The target was a cell wall-associated NlpC family hydrolase from Gammaproteobacteria, possibly a single domain of it.

Target sequence: MTLCASVQLFRSAATFVAAIALLSGCATAPPPARLPPLGDVAPPPGSLETPMPTPQSGATASIGSEIVLRAISLLGAPYRFGASGPKAFDCSGLVQFVHEELGIFVPRTAAEQYKAAAPVRLEDIEPGDLLFFRISGKRISHVAIYAGSGRFVHAPQTGRPIELRLLDDDYYKPRLAGAGRLF

Starting antibody Fv, with heavy and light chains each numbered sequentially: VH: QVQLQESGPGLVKPSETLSLTCTVSGGSIDSLDIAWGWIRQPPGKGLEWIGSIFDEEIALYNPSLKSRVTISVDTSKNQFSLKMNSMTAADTAVYYCARIKVLSGGGESGGSSYPIDYWGQGTLVTVSS VL: QSALTQPPSVSGAPGQRVAISCTGSSAKSEYFNNLHWYQQLPRTAPKLLIYGASKRPSGVPDRFSGSQSGTSASLVITGLQPEDEADYFCQSYDRGLLAFVFGTGTKVTVL

This is the structural model for those sequences.
């Protein structure tokens, strides 16, 4: 049968699973539209009491800091459901894009990223760690990148571009389910 | 209203370490849409970016300098600092500290842009025996 | 190494128009952020003149204007005045290199 040859072009038994997983991005539960744009907020740090005491020895390059810098460089890029770059992103697509720029391959969906990530206690989060949210149900439906100083970068929803937000936020704080690290 | 002032030695011997401090007044150093940078200018030449710090743990360095440069922040003193090891005569320059604004959605291509909206007055550092 | 090339100098008489080009050599124009321009008067620190390709900070006269198409940008000074004699630098961010990039600089001479 000639149909078996087309399966061979995808090279893996996970081809059908990957297609379904790729379509199940993070756009299932949009956050509220009332959040301010970047630049209007001058928040104090420490809403989660970040557990990382920083010595005055200076900042050094790290995988986590490069993830954040690549994510920050995308502030203002448009949200699109199912997109993973280079011009538009959904929440887990942003995570995938910036990790893959560093040669770190991660799953396509927020729920899969949550399962794959090494768990991190919220008091131990570091820049580049992932924050996982349950927006409107019991399952993980949203993911963000912790950017230090009580903030995160994410692709929120259709009509809102990639933005920087406070973790101490009336909408996101109660929906935070956990943190993890993929690098 | 924000003002930046460099302080540190004006003369450094070859192979020694340069240490400069920038004191920020009229604004908080821990604003999250702001980064802080160091730029230098050899006499009669152009501007060279040294590095920028976005957070105590998040810094970005010029690839040609990164092996010998460290930038740090002291939020309790509203200061940030530059340390540069192994100085040579080629490092003789005016050193500027700078405030960098993080603008989202910049331009038609999307993504961030990083204008430098405040500069210090500069401090001449001479590397000489 | 700078990826932004400017002419070393331009000149004009008072009242004339001068233009300064800034051209990037990077092929990744879709990630090339809008250029910013700085004026450096003699023996002073640089000062932000134009940001986001074409926007003027408060206090910058409207005779200064900027434009950008892809990785190519222009700063225009109309009605050139003696106090405009300075060095002018463009600046952008290269996302591929994770690096801030300054142009090579242009000296404007007022004849």
């Amino acid at each position: 049968m000639t149909l078996c040859a087309s399966v061979q072009l995808f090279r893996s038994a996970a081809t059908f699973v990957a297609a379904i997983a790729l379509l199940s991005g993070c756009a299932t539960a949009p956050p509220p539209a009332r959040l301010p744009p970047l630049g209007d907020v001058a928040p104090p740090p420490g809403s989660l009491e970040t557990p990382m005491p920083t010595p005055q020895s200076g900042a050094t390059a790290s995988i986590g800091s490069e993830i954040v810098l690549r994510a920050i460089s995308l502030l203002g890029a448009p949200y699109r459901f199912g997109a993973s770059g280079p011009k538009a992103f959904d929440c887990s697509g942003l995570v995938q894009f910036v990790h893959e720029e560093l040669g770190i391959f991660v799953p396509r969906t927020a729920a899969e990223q949550y399962k794959a990530a090494a768990p991190v206690r919220l008091e131990d989060i570091e820049p580049g760690d992932l924050l996982f949210f349950r927006i409107s149900g019991k399952r993980i439906s949203h993911v963000a990148i912790y950017a230090g100083s009580g903030r995160f970068v994410h692709a929120p929803q259709t009509g809102r571009p990639i933005e920087l937000r406070l973790l101490d936020d009336d909408y996101y704080k109660p929906r935070l389910a956990g943190a993890g690290r993929l690098f | 209203q924000v003002q930046l002032q460099e302080s540190g030695p004006g003369l450094v011997k070859p192979s020694e370490t340069l240490s400069l401090t920038c004191t920020v007044s009229g604004g908080s150093i821990d604003s999250l849409d702001i980064a802080w940078g160091w730029i230098r200018q050899p006499p009669g030449k152009g501007l060279e970016w040294i590095g920028s710090i976005f957070d105590e743990e998040i810094a970005l360095y010029n690839p040609s300098l990164k092996s010998r440069v460290t930038i740090s922040v002291d939020t309790s003193k509203n200061q940030f600092s530059l340390k540069m090891n192994s100085m040579t005569a080629a490092d003789t320059a005016v050193y500027y500290c700078a405030r960098i604004k993080v603008l989202s959605g910049g331009g038609e291509s999307g993504g961030s842009s990083y204008p430098i909206d405040y500069w210090g007055q500069g401090t001449l550092v001479t590397v000489s025996s | 190494q700078s990826a932004l090339t400017q002419p070393p100098s331009v000149s004009g008489a008072p009242g004339q128009r001068v233009a300064i080009s800034c051209t990037g050599s990077s092929a990744k124009s879709e990630y090339f952020n809008n250029l910013h321009w700085y004026q450096q008067l003699p023996r002073t620190a640089p000062k932000l003149l134009i940001y986001g390709a074409s926007k003027r900070p408060s206090g910058v006269p409207d005779r200064f204007s900027g434009s950008q198409s892809g990785t190519s940008a222009s700063l225009v000074i109309t009605g050139l005045q003696p106090e405009d004699e300075a060095d002018y630098f463009c600046q952008s961010y290269d996302r591929g290199l994770l690096a801030f990039v300054f142009g090579t600089g242009t000296k404007v001479t007022v004849l």

All structures and outcomes here were computed by a model, and none was checked by experiment.

## Round 1

Heavy G111I, light E30D and light L98S were made together. Heavy G111 had grazed target residues S73 to A77, light E30 had brushed target P86 and K87, and light L98 had packed against target E66 and R70.

As far as predicted binding went, the combination was highly detrimental and was dropped. The model could not place the variant confidently, so no single substitution could be blamed.

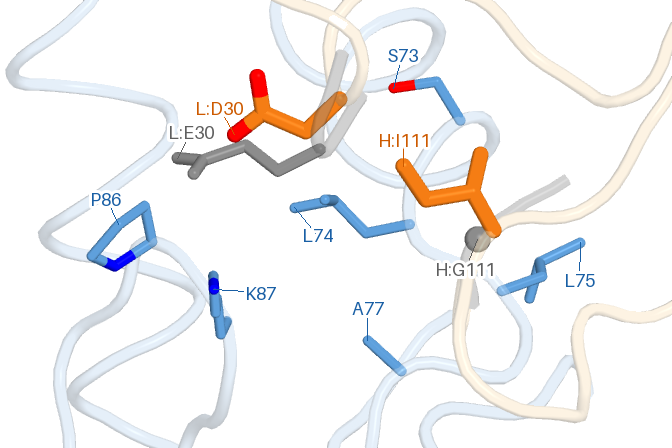
Heavy G111I and light E30D on the earlier pose near target S73, L75 and P86, with old side chains gray, new ones orange and target residues blue. Dashes in these pictures mark polar contacts in a single prediction; the text counts only contacts that most of the models share.

## Round 2

Light R95Y replaced a CDR-L3 arginine that formed a salt bridge with target E101, hydrogen-bonded to target S73 and the R70 backbone, and packed against S73 and L74, despite R70's like charge nearby.

The substitution strongly disfavored predicted binding and was rejected. No reliable pose emerged, plausibly because tyrosine lacks arginine's charge and its several hydrogen-bond donors.

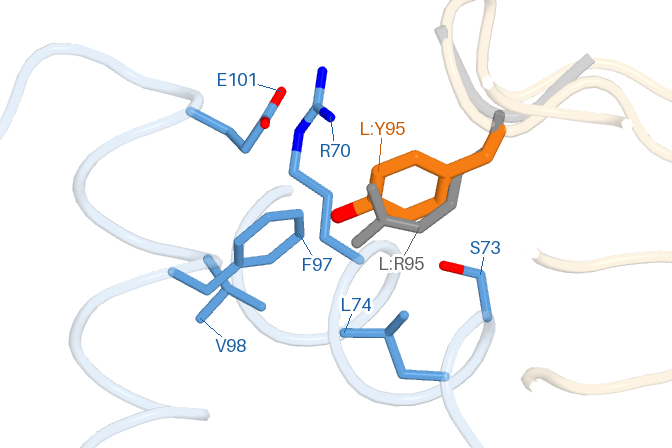
Light R95Y with target R70, S73, L74 and E101.

## Round 3

Heavy S112A removed a CDR-H3 hydroxyl that hydrogen-bonded to the backbone of target I72 and L75. The serine also packed against target S73 and bonded to it backbone to backbone.

There was reason to expect stronger binding, and this became the best design so far. In a shifted pose, alanine kept the S73 contacts and added a backbone-to-backbone bond with target L75, while heavy Y114 bonded to the S73 backbone. The smaller side chain may have let the main chains fit together better.

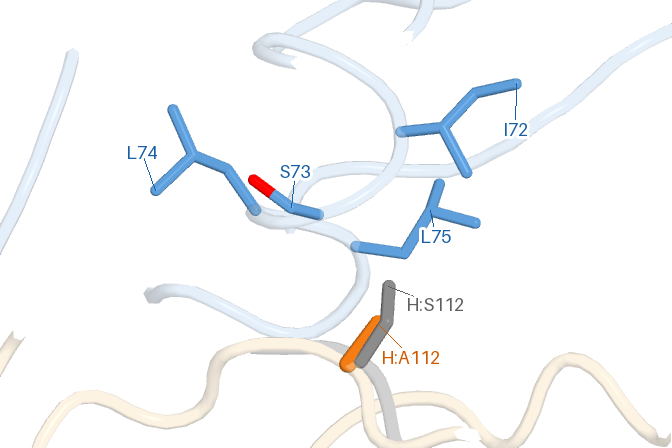
Heavy S112A with target I72, S73 and L75.

## Round 4

Heavy L32I, D55N and I58V came together. In CDR-H1, heavy L32 had packed against target R151. In CDR-H2, heavy D55 had contacted target G148, hydrogen-bonded to S149 and formed a salt bridge with R151. Heavy I58 had rested on target S65, V68, L69, P127 and A147.

Predicted binding went up, and all three were carried forward. The pose moved, and the isoleucine now also reached target L164, R165 and L166. Asparagine gave up the salt bridge but added a bond to the target A147 backbone, and valine retained target V68, L69 and P127. Heavy E56 and E57 gained bonds to target S149, while heavy Y114 lost its new one. Broader packing and added hydrogen bonds probably helped, though no substitution was tested alone.

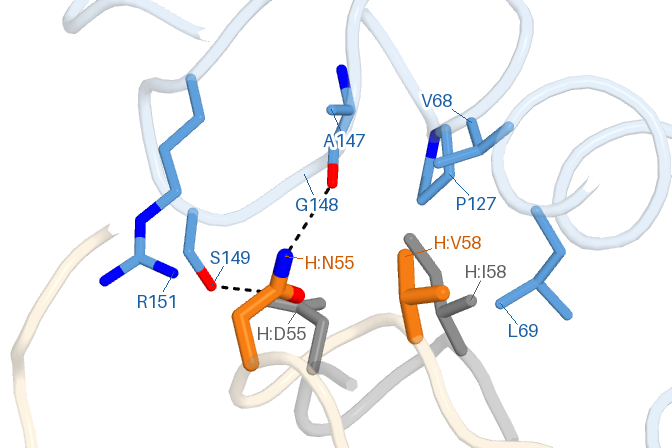
Heavy I58V and D55N with target V68, L69, P127, A147, S149 and R151.

## Round 5

Heavy S104L enlarged a CDR-H3 residue that had only skimmed target L75 and G76.

For predicted binding, it was detrimental and was discarded. Leucine packed against target L75, but the pose shifted, heavy G105 and G111 lost their backbone bonds to L75, and heavy I32 left target L166. The new packing apparently cost more than it supplied.

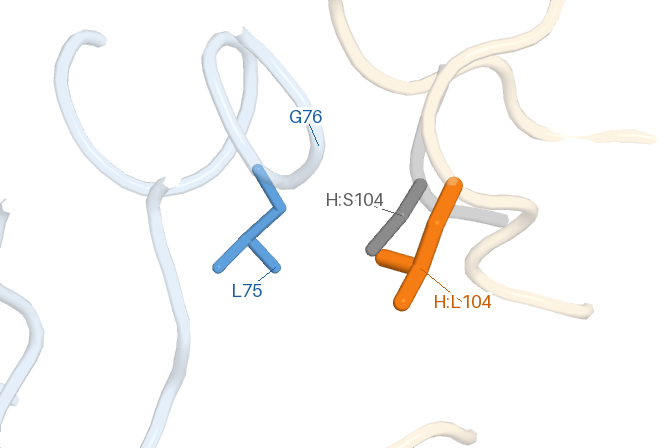
Heavy S104L near target L75 and G76, with the old binder laid onto the new pose.

## Round 6

Heavy V102I lengthened a CDR-H3 side chain in faint contact with target I72 and L75.

Its predicted influence on binding was neutral, and it was not kept. Isoleucine came no closer to real packing. Heavy G111 lost its bond to target L75 and heavy Y114 left target I72, with no evident penalty.

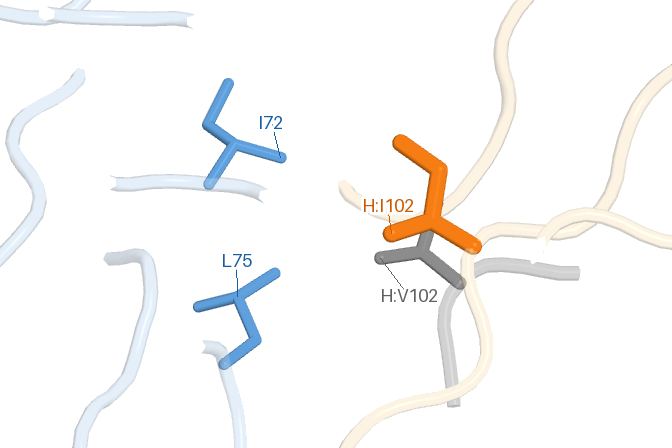
Heavy V102I with target I72 and L75.

## Round 7

Heavy G110L added a side chain where CDR-H3 had grazed target L75, G76 and A77.

Binding was expected to be neither stronger nor weaker, so glycine stayed. Leucine only brushed target L74, A77, P86 and K87, suggesting that it found no pocket. Heavy G111 and A112 lost their bonds to target L75.

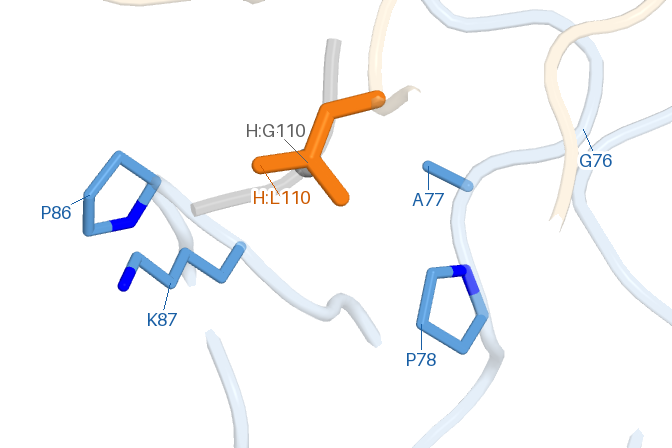
Heavy G110L with target G76, A77, P86 and K87.

## Round 8

Light R95K kept the positive charge of the residue that engaged target R70, S73, L74 and E101.

Predicted binding went down, and arginine was retained. Lysine made only glancing contact with target S73 and L74, without the salt bridge or hydrogen bonds. As with tyrosine, the likely deficit was arginine's long reach and flat guanidinium group, which can bond to several partners at once.

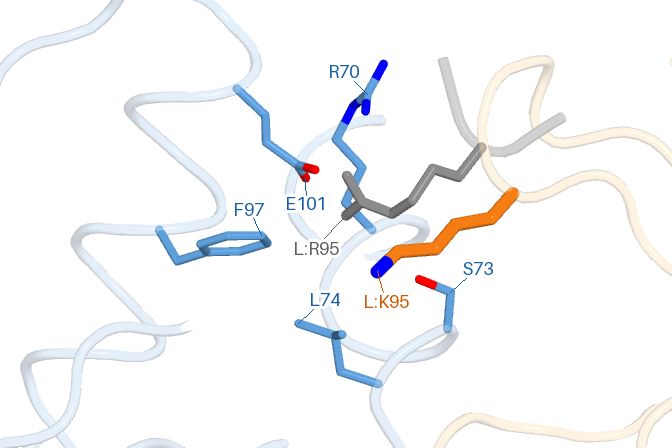
Light R95K with target R70, S73, L74 and E101.

## Round 9

Heavy Y114W enlarged a CDR-H3 ring that packed against target I72.

Where binding was concerned, the substitution was predicted to be detrimental, and it was set aside. Tryptophan covered target I72 and S73, and heavy G110 gained a backbone bond to target A77. However, heavy G105 and G111 lost theirs to target L75, suggesting that the bulkier ring displaced the loop.

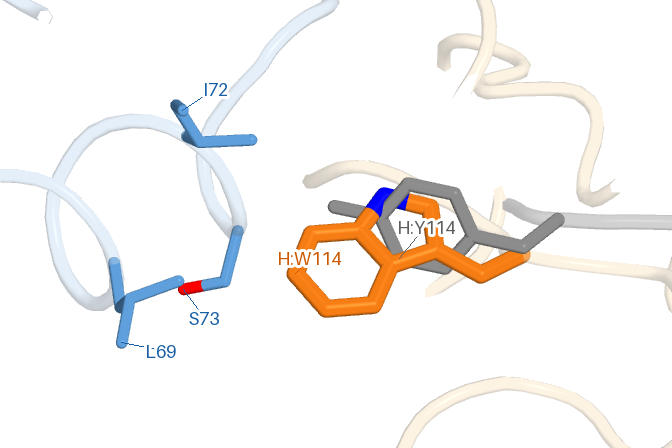
Heavy Y114W with target L69, I72 and S73.

## Round 10

Heavy A59G, heavy G110Y and light L98Y were combined. Heavy A59 had lightly touched target L69, heavy G110 had skimmed target L75 to A77, and light L98 had packed against target E66.

The set strongly disfavored binding in the model and was rejected. The glycine made little contact, heavy Y110 lay against target P78 and K87, and light Y98 against target R70. Heavy G105 lost its bond to target L75. The new rings may have pushed the binder out of position, but their separate effects were unknown.

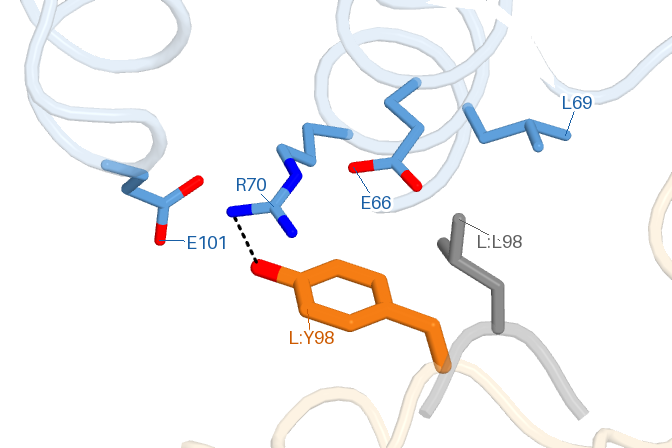
Light L98Y with target E66, L69, R70 and E101.

## Round 11

Heavy D33Y and A35F in CDR-H1, with heavy S109D in CDR-H3, changed residues that had no lasting target contact.

There was reason to expect about the same binding, and none was adopted. Tyrosine packed against target L75 and L164 and bonded to the L164 backbone, phenylalanine met target L69 and I72, and aspartate grazed target P78 and K87. Losses may have offset these gains: heavy I32 left target R165 and L166, and heavy F54 traded target L69 for R151 and L164.

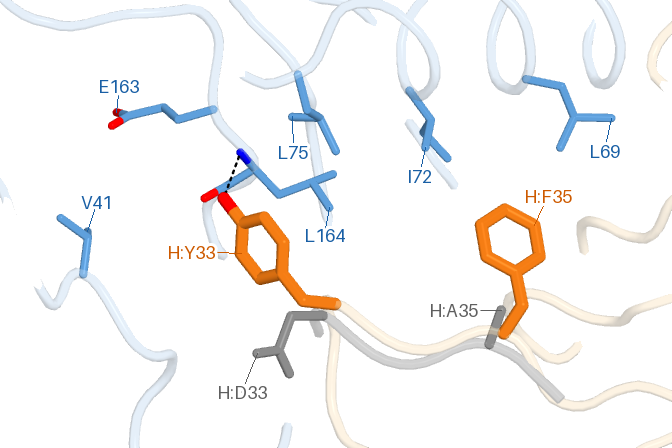
Heavy D33Y and A35F near target L69, I72, L75 and L164, with the old binder laid onto the new pose.

## Round 12

Heavy S31R altered a CDR-H1 residue in slight contact with target R151.

Predicted binding stayed put, and serine remained. Arginine was just as peripheral, probably too loosely placed for the like charges to matter.

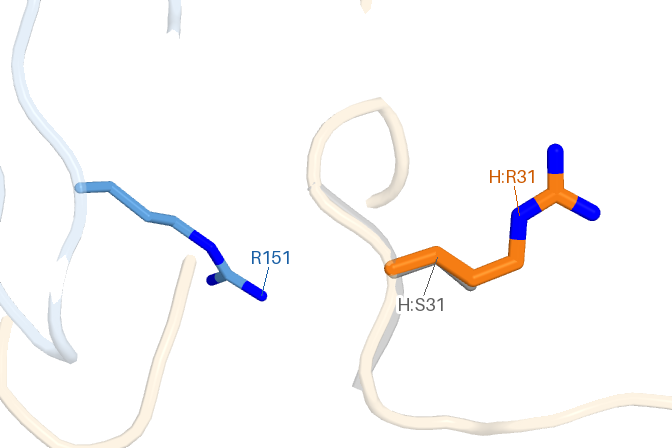
Heavy S31R near target R151, with the old binder laid onto the new pose.

## Round 13

Heavy F54L, G110A and G111A were made together. Heavy F54 had packed against target L69 and I72 and bonded through its backbone to target R151. Heavy G110 had brushed target L75 to A77, and heavy G111 had shared a backbone bond with L75.

As far as modelled binding went, the trio was neutral and was not kept. Leucine preserved the packing without the R151 bond, the alanines made little or no contact, and heavy G105 alone still bonded to target L75. New contacts, including heavy E57 with target Y146 and light L98 with target L69, may have compensated.

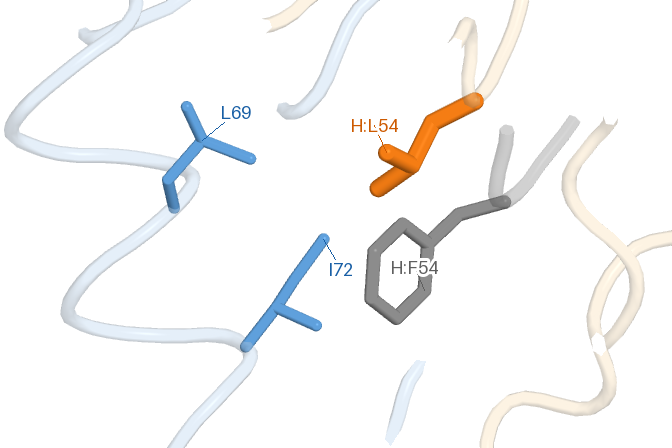
Heavy F54L with target L69 and I72.

## Round 14

Light G96F placed a ring where CDR-L3 had grazed target R70.

The substitution had a neutral influence on predicted binding and was passed over. Although the pose shifted, phenylalanine also merely grazed target R70, apparently finding no surface to cover.

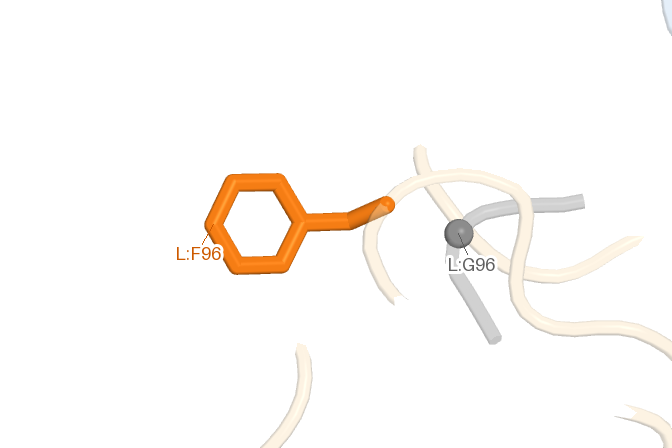
Light G96F, with no target residue close enough to be drawn.

## Round 15

Heavy I32F, heavy A112S and light R95S came together. Heavy I32 had packed against target R151 and L164 to L166, heavy A112 had bonded to target S73 and L75, and light R95 had engaged target R70, S73, L74 and E101.

Binding was expected to be weaker, and the set was dropped. Phenylalanine kept the same partners, but heavy S112 exchanged the target L75 bond for one to I72, and light S95 only brushed target R70. Earlier rounds made both serines plausible contributors, though neither was isolated here.

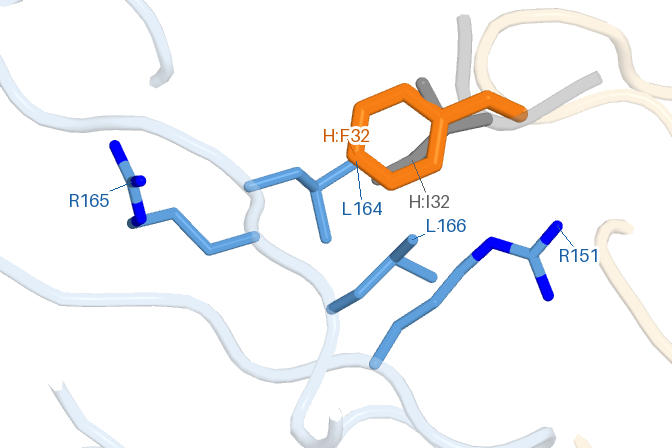
Heavy I32F with target R151, L164, R165 and L166.

## Round 16

Light Y93E replaced a CDR-L3 ring in marginal contact with target L69 and S73.

Predicted binding went down, so tyrosine stayed. Glutamate made no persistent target contact, and heavy E56 lost its bond to target S149. These small changes did not clearly explain the decline.

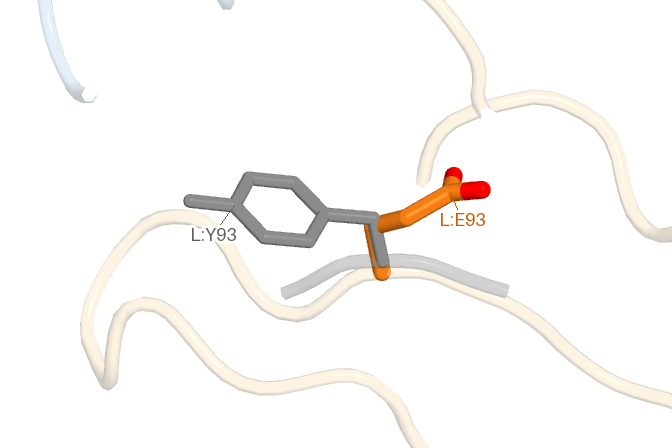
Light Y93E, with the old binder laid onto the new pose and no target residue close enough to be drawn.

## The final design

The best design overall came from round 4 and carried heavy L32I, D55N, I58V and S112A. Its interface was confidently modelled, and its predicted binding was far better than at the start.

Final sequences: VH: QVQLQESGPGLVKPSETLSLTCTVSGGSIDSIDIAWGWIRQPPGKGLEWIGSIFNEEVALYNPSLKSRVTISVDTSKNQFSLKMNSMTAADTAVYYCARIKVLSGGGESGGASYPIDYWGQGTLVTVSS VL: QSALTQPPSVSGAPGQRVAISCTGSSAKSEYFNNLHWYQQLPRTAPKLLIYGASKRPSGVPDRFSGSQSGTSASLVITGLQPEDEADYFCQSYDRGLLAFVFGTGTKVTVL

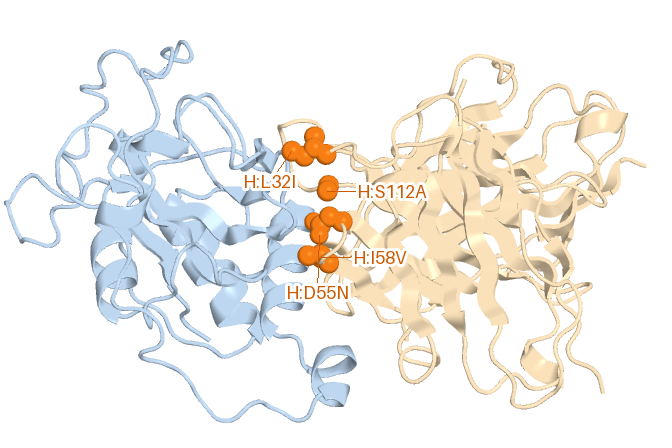
The whole final complex, with the target pale blue, the binder pale orange and side chains that differ from the start as orange spheres.

The predictions favored arginine at light 95, linking target R70, S73 and E101; even lysine fell short. Along target I72 to L75, they favored backbone hydrogen bonds from small CDR-H3 residues, with alanine over serine at heavy 112. The bond from heavy G105 to target L75 was lost only in poorer variants, whereas those from heavy G111 and A112 were sometimes dispensable.

The favored design covered target V68, L69, I72 and P127 with heavy F54, V58, L60 and Y114, and target R151 and L164 to L166 with heavy I32. Beside this hydrophobic packing, heavy N55, E56 and E57 hydrogen-bonded around target S149, and heavy D30 paired with target R151.

The predictions argued against leucine at heavy 104, tryptophan at heavy 114 and glutamate at light 93. Added bulk at the fringe, as at heavy 31, heavy 110 or light 96, brought no predicted gain.